User: The target is bacterial 2,3,4,5-tetrahydropyridine-2,6-dicarboxylate N-acetyltransferase.

Target sequence: MAINGPDVTLDHPAFIHPSAEIFGKVHIGRDASVWLNVVIRAENQSVEIGEGSNVQDFVMIHVGASTGTRIGRHCSIAHHSTVHGCTLGDNCLVGINVTIMDGAVIGKNCVIGGHSLITENTVIPDNSIVMGTPGRVVKTRNSFMQTRMNALAYVRNAKAYAAGRYREWDQPEFVAAMMAARAEFEREMAEAESAMAEQNAT

Starting nanobody, numbered sequentially: EVKLVESGGGLVQPGGSLRLSCAASGFTIMFYIMGWYRQTPGKQRDLVADITNSGDAEYGDSVKGRFTISRDNTKNTVYLQMNSLKPEDTAVYYCAATDLELLEPLYWGQGTQVTVSS

Predicted starting complex, target first:
């Protein structure tokens, strides 16, 4: 049985589980992953899933009447969440069982705590930690390092699943590989902060 | 088995210092916000300090300038350096790991007693 519709485009995803059902104008970027029992539908508008982002088990992604859904790079969309007609910037973590409604715009490096509801047209600034029903910004914190590392862990796990290995996170070499990558991301973050400080000073 | 084990507590005179350690096993701390909490009898656990994977630390108002949290992801350990200790710092200190997907502490240590008294 076909599980992907004819309008779906793929740019070398790391893994799409066969139980996922994906229909309509949906683009899945490089190293992105789509996990068990995910449903993605874009009969109108479009869905974009950025490079290295993961859509975890039982997530539902749909569009609004006038809004598509765009998920930036290196985002994690945790189990049972609903992402519906909204925009997420890069390096976001959407917690377990979150609902994000039409027209919401979430900046980069945000974390949305589990069981939160982001109501229609809500604007969440960069570097926000959001909690509640309805969701409110409870703290400003740049979560880049933890969200970026989580996304990379899922890229590695996705490639392991594609190769028939289901215990990757239990392996000592996985931890070593993640620690090595962390050092590189620390340099990236430091360079970006220095570049921003120089821009602001000039 | 997932464990957080605190050590370094004890009795100290006012103005003294202690260094708490929290060793994690059964998981890697690099995916968690690590924190120290403290509790006195009959009260809820209060956040003392937490630290992100990038090293960004935040402190409770009563300990700013006196306490320093740090982490060593290679050793899977988090530390709390406590200087200029006061009697009101007397409490059981707990290490905790906070999962970003829930933003609640997921794993707790058993605690270590810190007593500040003359």
């Amino acid at each position: 049985m076909a599980i992907n519709g004819p309008d779906v485009t793929l740019d070398h995803p790391a893994f799409i589980h066969p139980s996922a059902e994906i229909f309509g104008k949906v683009h899945i970027g490089r190293d992105a992953s789509v996990w068990l029992n995910v449903v993605i539908r874009a009969e109108n508008q479009s869905v974009e899933i950025g490079e290295g982002s993961n859509v975890q088990d039982f997530v539902m992604i749909h569009v609004g009447a006038s809004t598509g859904t765009r998920i930036g790079r290196h985002c994690s969309i945790a189990h049972h969440s609903t992402v519906h007609g909204c925009t997420l910037g890069d390096n976001c973590l959407v917690g377990i069982n979150v609902t994000i409604m039409d027209g919401a715009v979430i900046g980069k490096n945000c974390v949305i705590g589990g069981h939160s509801l982001i109501t229609e047209n809500t604007v969440i600034p960069d570097n926000s930690i959001v909690m509640g029903t309805p969701g409110r910004v409870v703290k400003t914190r740049n979560s880049f390092m933890q969200t970026r590392m989580n996304a990379l862990a899922y890229v590695r796990n996705a490639k392991a699943y594609a190769a028939g290995r289901y215990r990757e996170w239990d392996q000592p070499e996985f931890v070593a590989a993640m620690m090595a990558a962390r050092a590189e991301f620390e340099r990236e973050m430091a360079e970006a902060e220095s570049a921003m400080a120089e821009q602001n000073a000039t | 088995e997932v464990k957080l084990v605190e050590s370094g507590g004890g009795l100290v005179q006012p103005g003294g210092s202690l260094r708490l350690s929290c060793a994690a096993s059964g998981f890697t701390i690099m995916f968690y916000i690590m924190g120290w909490y403290r509790q006195t009898p009959g009260k809820q656990r209060d956040l003392v300090a937490d630290i992100t994977n990038s090293g960004d630390a935040e402190y409770g108002d009563s300990v700013k300038g006196r306490f320093t949290i740090s982490r060593d992801n290679t050793k899977n350990t988090v530390y709390l350096q406590m200087n200029s200790l006061k009697p009101e710092d007397t409490a059981v200190y707990y290490c905790a790991a906070t999962d970003l997907e829930l933003l609640e502490p997921l794993y707790w240590g058993q605690g270590t007693q810190v007593t500040v008294s003359s």

Expert: All structures and effects on binding here come from computed models of the complex, not from measurements.

User: What does valine in place of the binder's Glu101, in CDR3, do?

Expert: The modelled interface deteriorates sharply. Glu101 rests against the target's Ala78, Leu93 and Ile96 and forms backbone hydrogen bonds with Ile96 and Gly114. The valine variant cannot be placed reliably, so which loss matters is unclear.

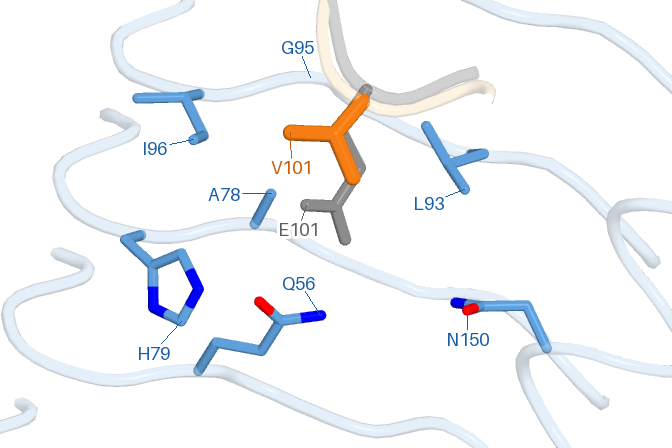
Valine (orange) in place of Glu101 (gray), with target residues including Ala78, Leu93 and Ile96 in blue. Here and below, any dashes link polar atoms that lie close in one sampled model; some don't hold up in repeat predictions, and the text doesn't count them.

User: And alanine in place of Leu106, also in CDR3?

Expert: This is predicted to be beneficial and becomes the baseline. Neither residue holds a steady contact, so the effect may be indirect. Binder Asp56 gains a salt bridge and backbone hydrogen bond to target Arg141, while Glu101 leaves target Leu93.

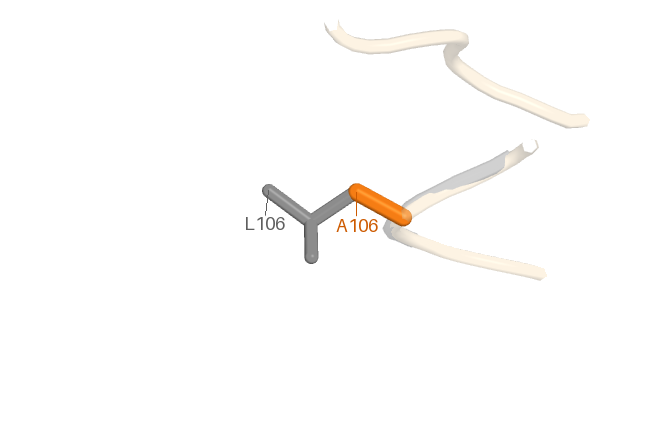
Alanine in place of Leu106, with no target residue near enough to draw.

User: What about threonine in place of Ile33, leucine in place of Glu58, arginine in place of Leu102 and tyrosine in place of Leu103?

Expert: The variant underperforms badly in silico, with no dependable placement. In the baseline, Glu58 pairs with the target's Lys139 and Arg141, and the leucines cover its Ile96, Val111, Gly113 and Met131. Both charge pairing and nonpolar packing may suffer, but no edit is isolated.

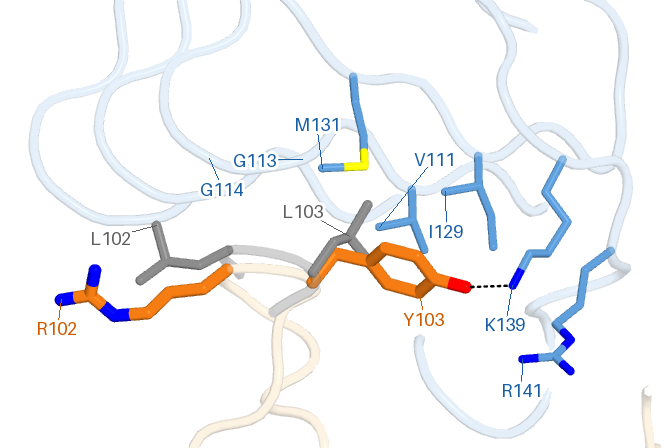
Tyrosine in place of Leu103 and arginine in place of Leu102, near target Val111, Gly113 and Met131.

User: How does aspartate in place of Asn53, in CDR2, fare?

Expert: It is predicted to be deleterious. Aspartate adds a salt bridge to target Arg182, but binder Met30 loses target Met149, and binder Asp56 loses its backbone bond to Arg141. Those losses may outweigh the new pairing.

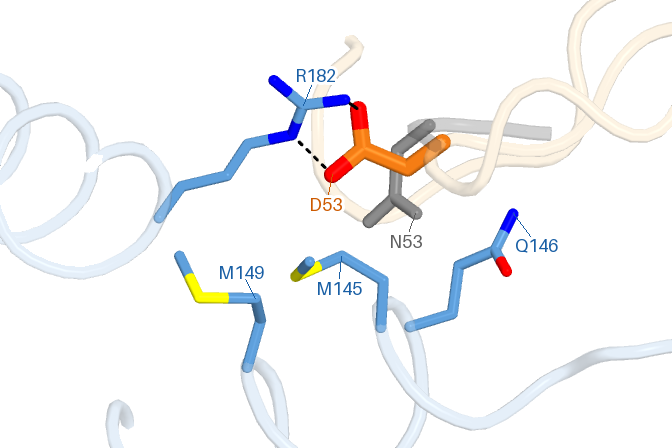
Aspartate in place of Asn53, beside target Met145, Gln146 and Arg182.

User: And asparagine in place of Glu101?

Expert: The modelled interface deteriorates greatly. The backbone bonds to target Ile96 and Gly114 survive, and only packing on Ala78 goes, which hardly explains the drop. Taken with valine, this suggests glutamate's length or charge matters.

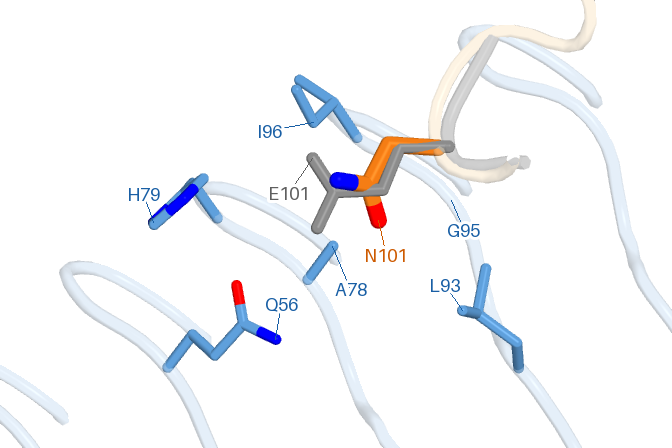
Asparagine in place of Glu101, near target Ala78, His79 and Ile96.

User: What happens with tyrosine in place of Phe31, in CDR1?

Expert: It underperforms by a wide margin in silico. Phenylalanine nestles among the target's helical Met149, Phe174 and Met178, whereas tyrosine meets Ala153 and Trp169 instead. The added hydroxyl probably suits this nonpolar patch poorly.

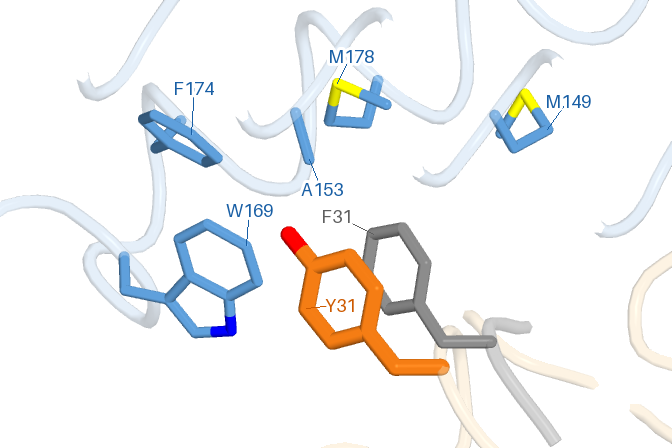
Tyrosine in place of Phe31, among target Met149, Ala153, Trp169, Phe174 and Met178.

User: And lysine in place of Asp50, in CDR2?

Expert: The prediction is strongly deleterious. Asp50's salt bridge to target Arg141 disappears, lysine finds no lasting partner, and binder Asp56 also lets go of that arginine. Repulsion between positive charges plausibly adds to the loss.

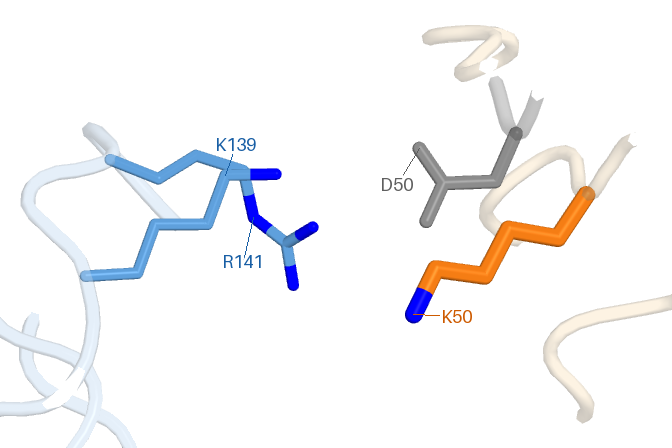
Lysine in place of Asp50, with target Lys139 and Arg141.

User: Suppose a step combines valine in place of Phe31, phenylalanine in place of Asn53, aspartate in place of Glu58 and phenylalanine in place of Leu100?

Expert: The modelled interface deteriorates severely. Val31 gives up the ring's nonpolar contacts, Phe53 lacks the backbone bond to target Arg182, and Asp58 keeps target Lys139 but not Arg141. Phe100 touches more of the target than leucine does, yet the set falls short, and the blame cannot be divided.

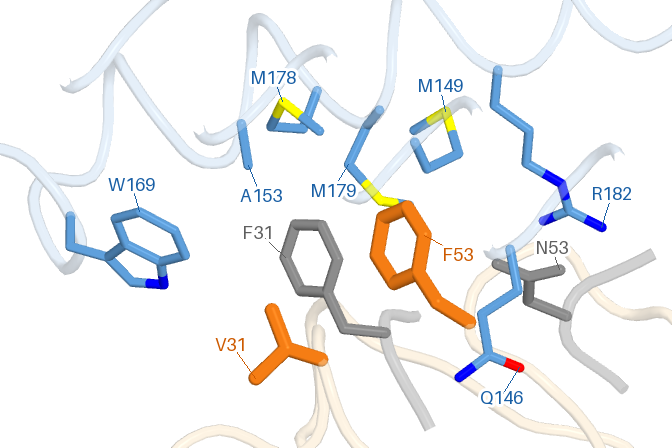
Phenylalanine in place of Asn53 and valine in place of Phe31, near target Gln146, Met149 and Arg182.

User: What about histidine in place of Thr52, in CDR2?

Expert: It outperforms the baseline in silico and is carried forward. Histidine keeps threonine's packing against target Arg141 and Gln146 and adds a hydrogen bond to Arg141, so a fuller fit or that bond may help. Binder Glu101 also regains target Leu93.

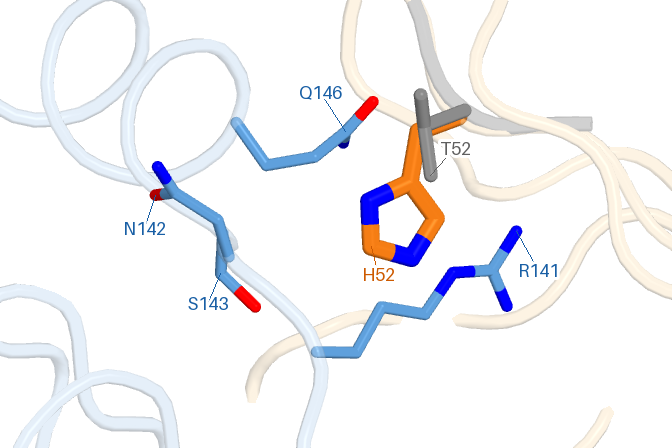
Histidine in place of Thr52, beside target Arg141 and Gln146.

User: Next, leucine in place of Met30, isoleucine in place of His52, serine in place of Asp99 and lysine in place of Glu104?

Expert: The modelled interface improves, and all four join the baseline. Leu30 keeps the target's Met149, Met178 and Met179, while Ile52 retains histidine's packing without its hydrogen bond. CDR3 positions 99 and 104 have no stable contact before or after. Binder Thr28 gains target Val175, and Glu101 loses Leu93 again. No single edit can take the credit.

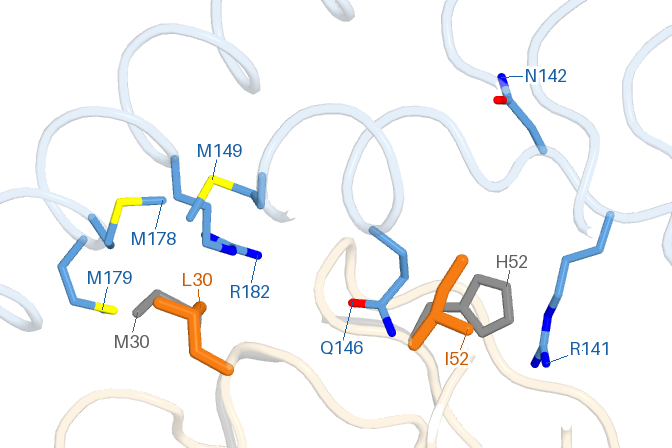
Leucine in place of Met30 and isoleucine in place of His52, with target Arg141, Gln146, Met149 and Met178.

User: And histidine in place of Leu30, threonine in place of Phe31, asparagine in place of Asp56 and serine in place of Ala57?

Expert: Together they are predicted to be highly deleterious. Both CDR1 positions lose target Met178, and position 31 also loses Ala153 and Phe174. Asn56 trades a salt bridge for a hydrogen bond to target Arg141, which position 57 still only grazes. Reduced nonpolar packing is a likely contributor, though not isolated.

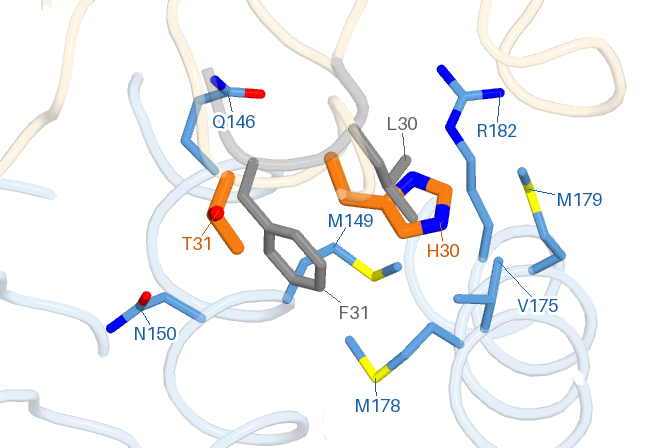
Histidine in place of Leu30 and threonine in place of Phe31, near target Met149, Met178 and Met179.

User: What does aspartate in place of Glu58 do alone?

Expert: It is predicted to be neutral, so the baseline stands. This CDR2 position exchanges packing on target Arg141 for a salt bridge with Lys139, while binder Asp56 loses its backbone bond. The changes may cancel out.

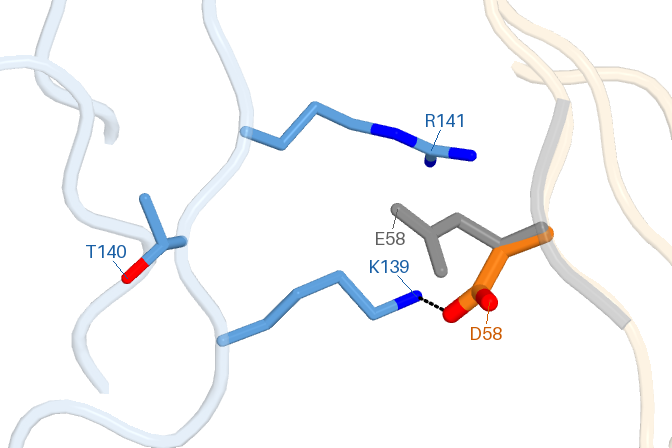
Aspartate in place of Glu58, beside target Lys139, Thr140 and Arg141.

User: And isoleucine in place of Asp50?

Expert: This underperforms in silico. Asp50 now bridges to both Lys139 and Arg141 of the target, whereas isoleucine merely brushes Arg141. As with lysine, losing the negative charge appears costly.

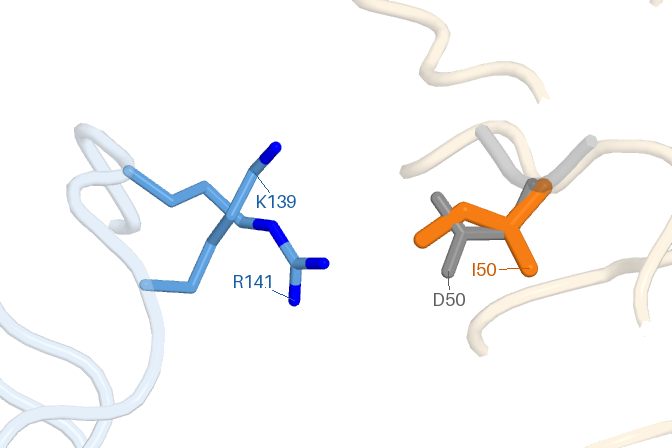
Isoleucine in place of Asp50, near target Lys139 and Arg141.

User: How about asparagine in place of Tyr32, threonine in place of Asn53, isoleucine in place of Glu58 and asparagine in place of Glu101?

Expert: The modelled interface deteriorates markedly. Asn32 gains a backbone bond to target Gln146, but Thr53 lacks asparagine's side-chain bonds to it. Ile58 lies against target Lys139 and Arg141, and binder Leu102 loses target Ile96. Asn101 keeps its backbone bonds, though its earlier result alone makes it a suspect.

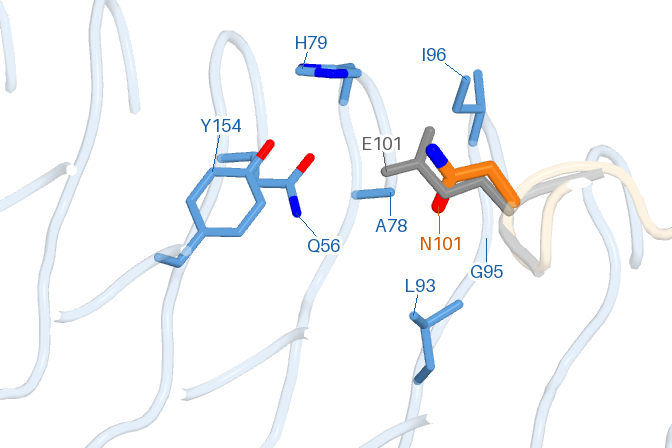
Asparagine in place of Glu101, with target Ala78, Ile96 and Tyr154.

User: And isoleucine in place of Leu102, in CDR3?

Expert: It performs about level with the baseline in silico and is not kept. Both side chains lean on target Ile96, which seems to accept either shape.

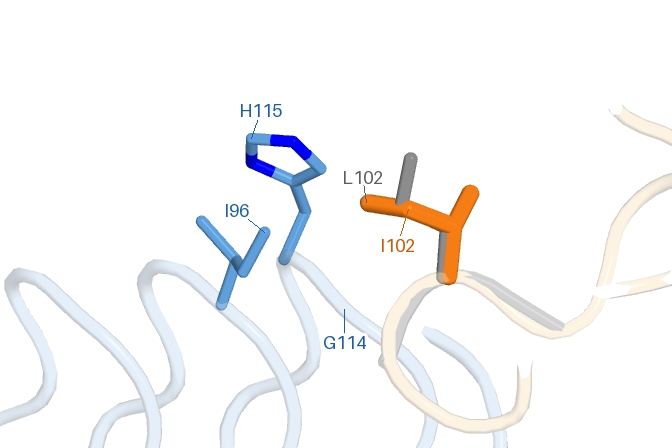
Isoleucine in place of Leu102, near target Ile96, Gly114 and His115.

User: What about leucine in place of Asn53?

Expert: The predicted effect is neutral, and asparagine stays. Leucine gives up the side-chain bonds to target Gln146 and the backbone bond to Arg182, but adds packing on Met149 and Arg182, which may compensate. Binder Leu30 loses target Met178.

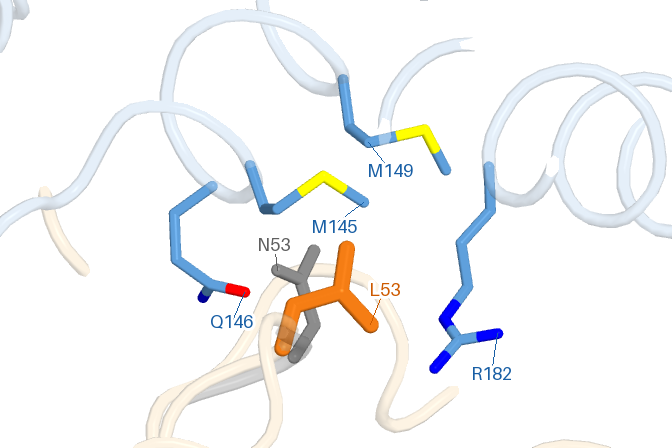
Leucine in place of Asn53, among target Met145, Gln146, Met149 and Arg182.

User: And serine in place of Asp50, glutamine in place of Glu58, glutamate in place of Leu100 and tyrosine in place of Leu103?

Expert: This step underperforms heavily in silico and yields no trustworthy complex. It removes acids beside target Lys139 and Arg141, puts a charge where Leu100 meets target Leu93 and Val111, and enlarges the residue facing target Gly113 and Met131. Any of these could contribute.

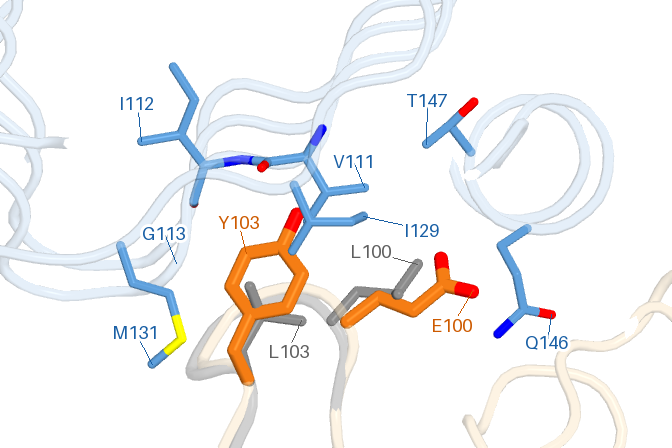
Tyrosine in place of Leu103 and glutamate in place of Leu100, laid onto the earlier design's pose near target Val111, Met131 and Gln146.

User: Which design comes out best, and what does this target want?

Expert: The best carries leucine in place of Met30, isoleucine in place of Thr52, serine in place of Asp99, lysine in place of Glu104 and alanine in place of Leu106. It far outperforms the start in silico, with a confidently modelled interface.

Final sequence: EVKLVESGGGLVQPGGSLRLSCAASGFTILFYIMGWYRQTPGKQRDLVADIINSGDAEYGDSVKGRFTISRDNTKNTVYLQMNSLKPEDTAVYYCAATSLELLKPAYWGQGTQVTVSS

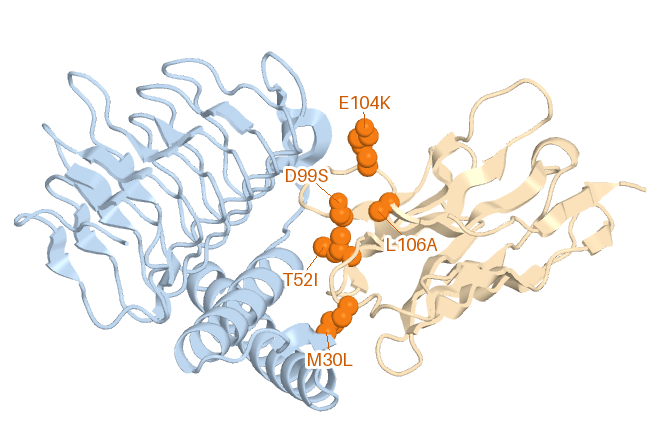
The whole final complex, with the target pale blue, the binder pale orange and side chains that differ from the start as orange spheres.

In CDR1, the predictions favor nonpolar side chains against the target's methionine-rich helices: leucine or methionine at 30, and especially phenylalanine at 31. In CDR2, they favor aspartate at 50, accompanied by acids at 56 and 58, facing target Lys139 and Arg141. Position 52 packs on target Arg141 and Gln146, and 53 accepts asparagine or leucine. In CDR3, they favor glutamate at 101, with its backbone bonded to target Ile96 and Gly114, and leucine or isoleucine at 102. Leucines at 100 and 103 appear suited to the surface around target Val111, although they are only varied alongside other edits.

The predictions argue against tyrosine at 31, lysine or isoleucine at 50, valine or asparagine at 101, and aspartate at 53 despite its added salt bridge.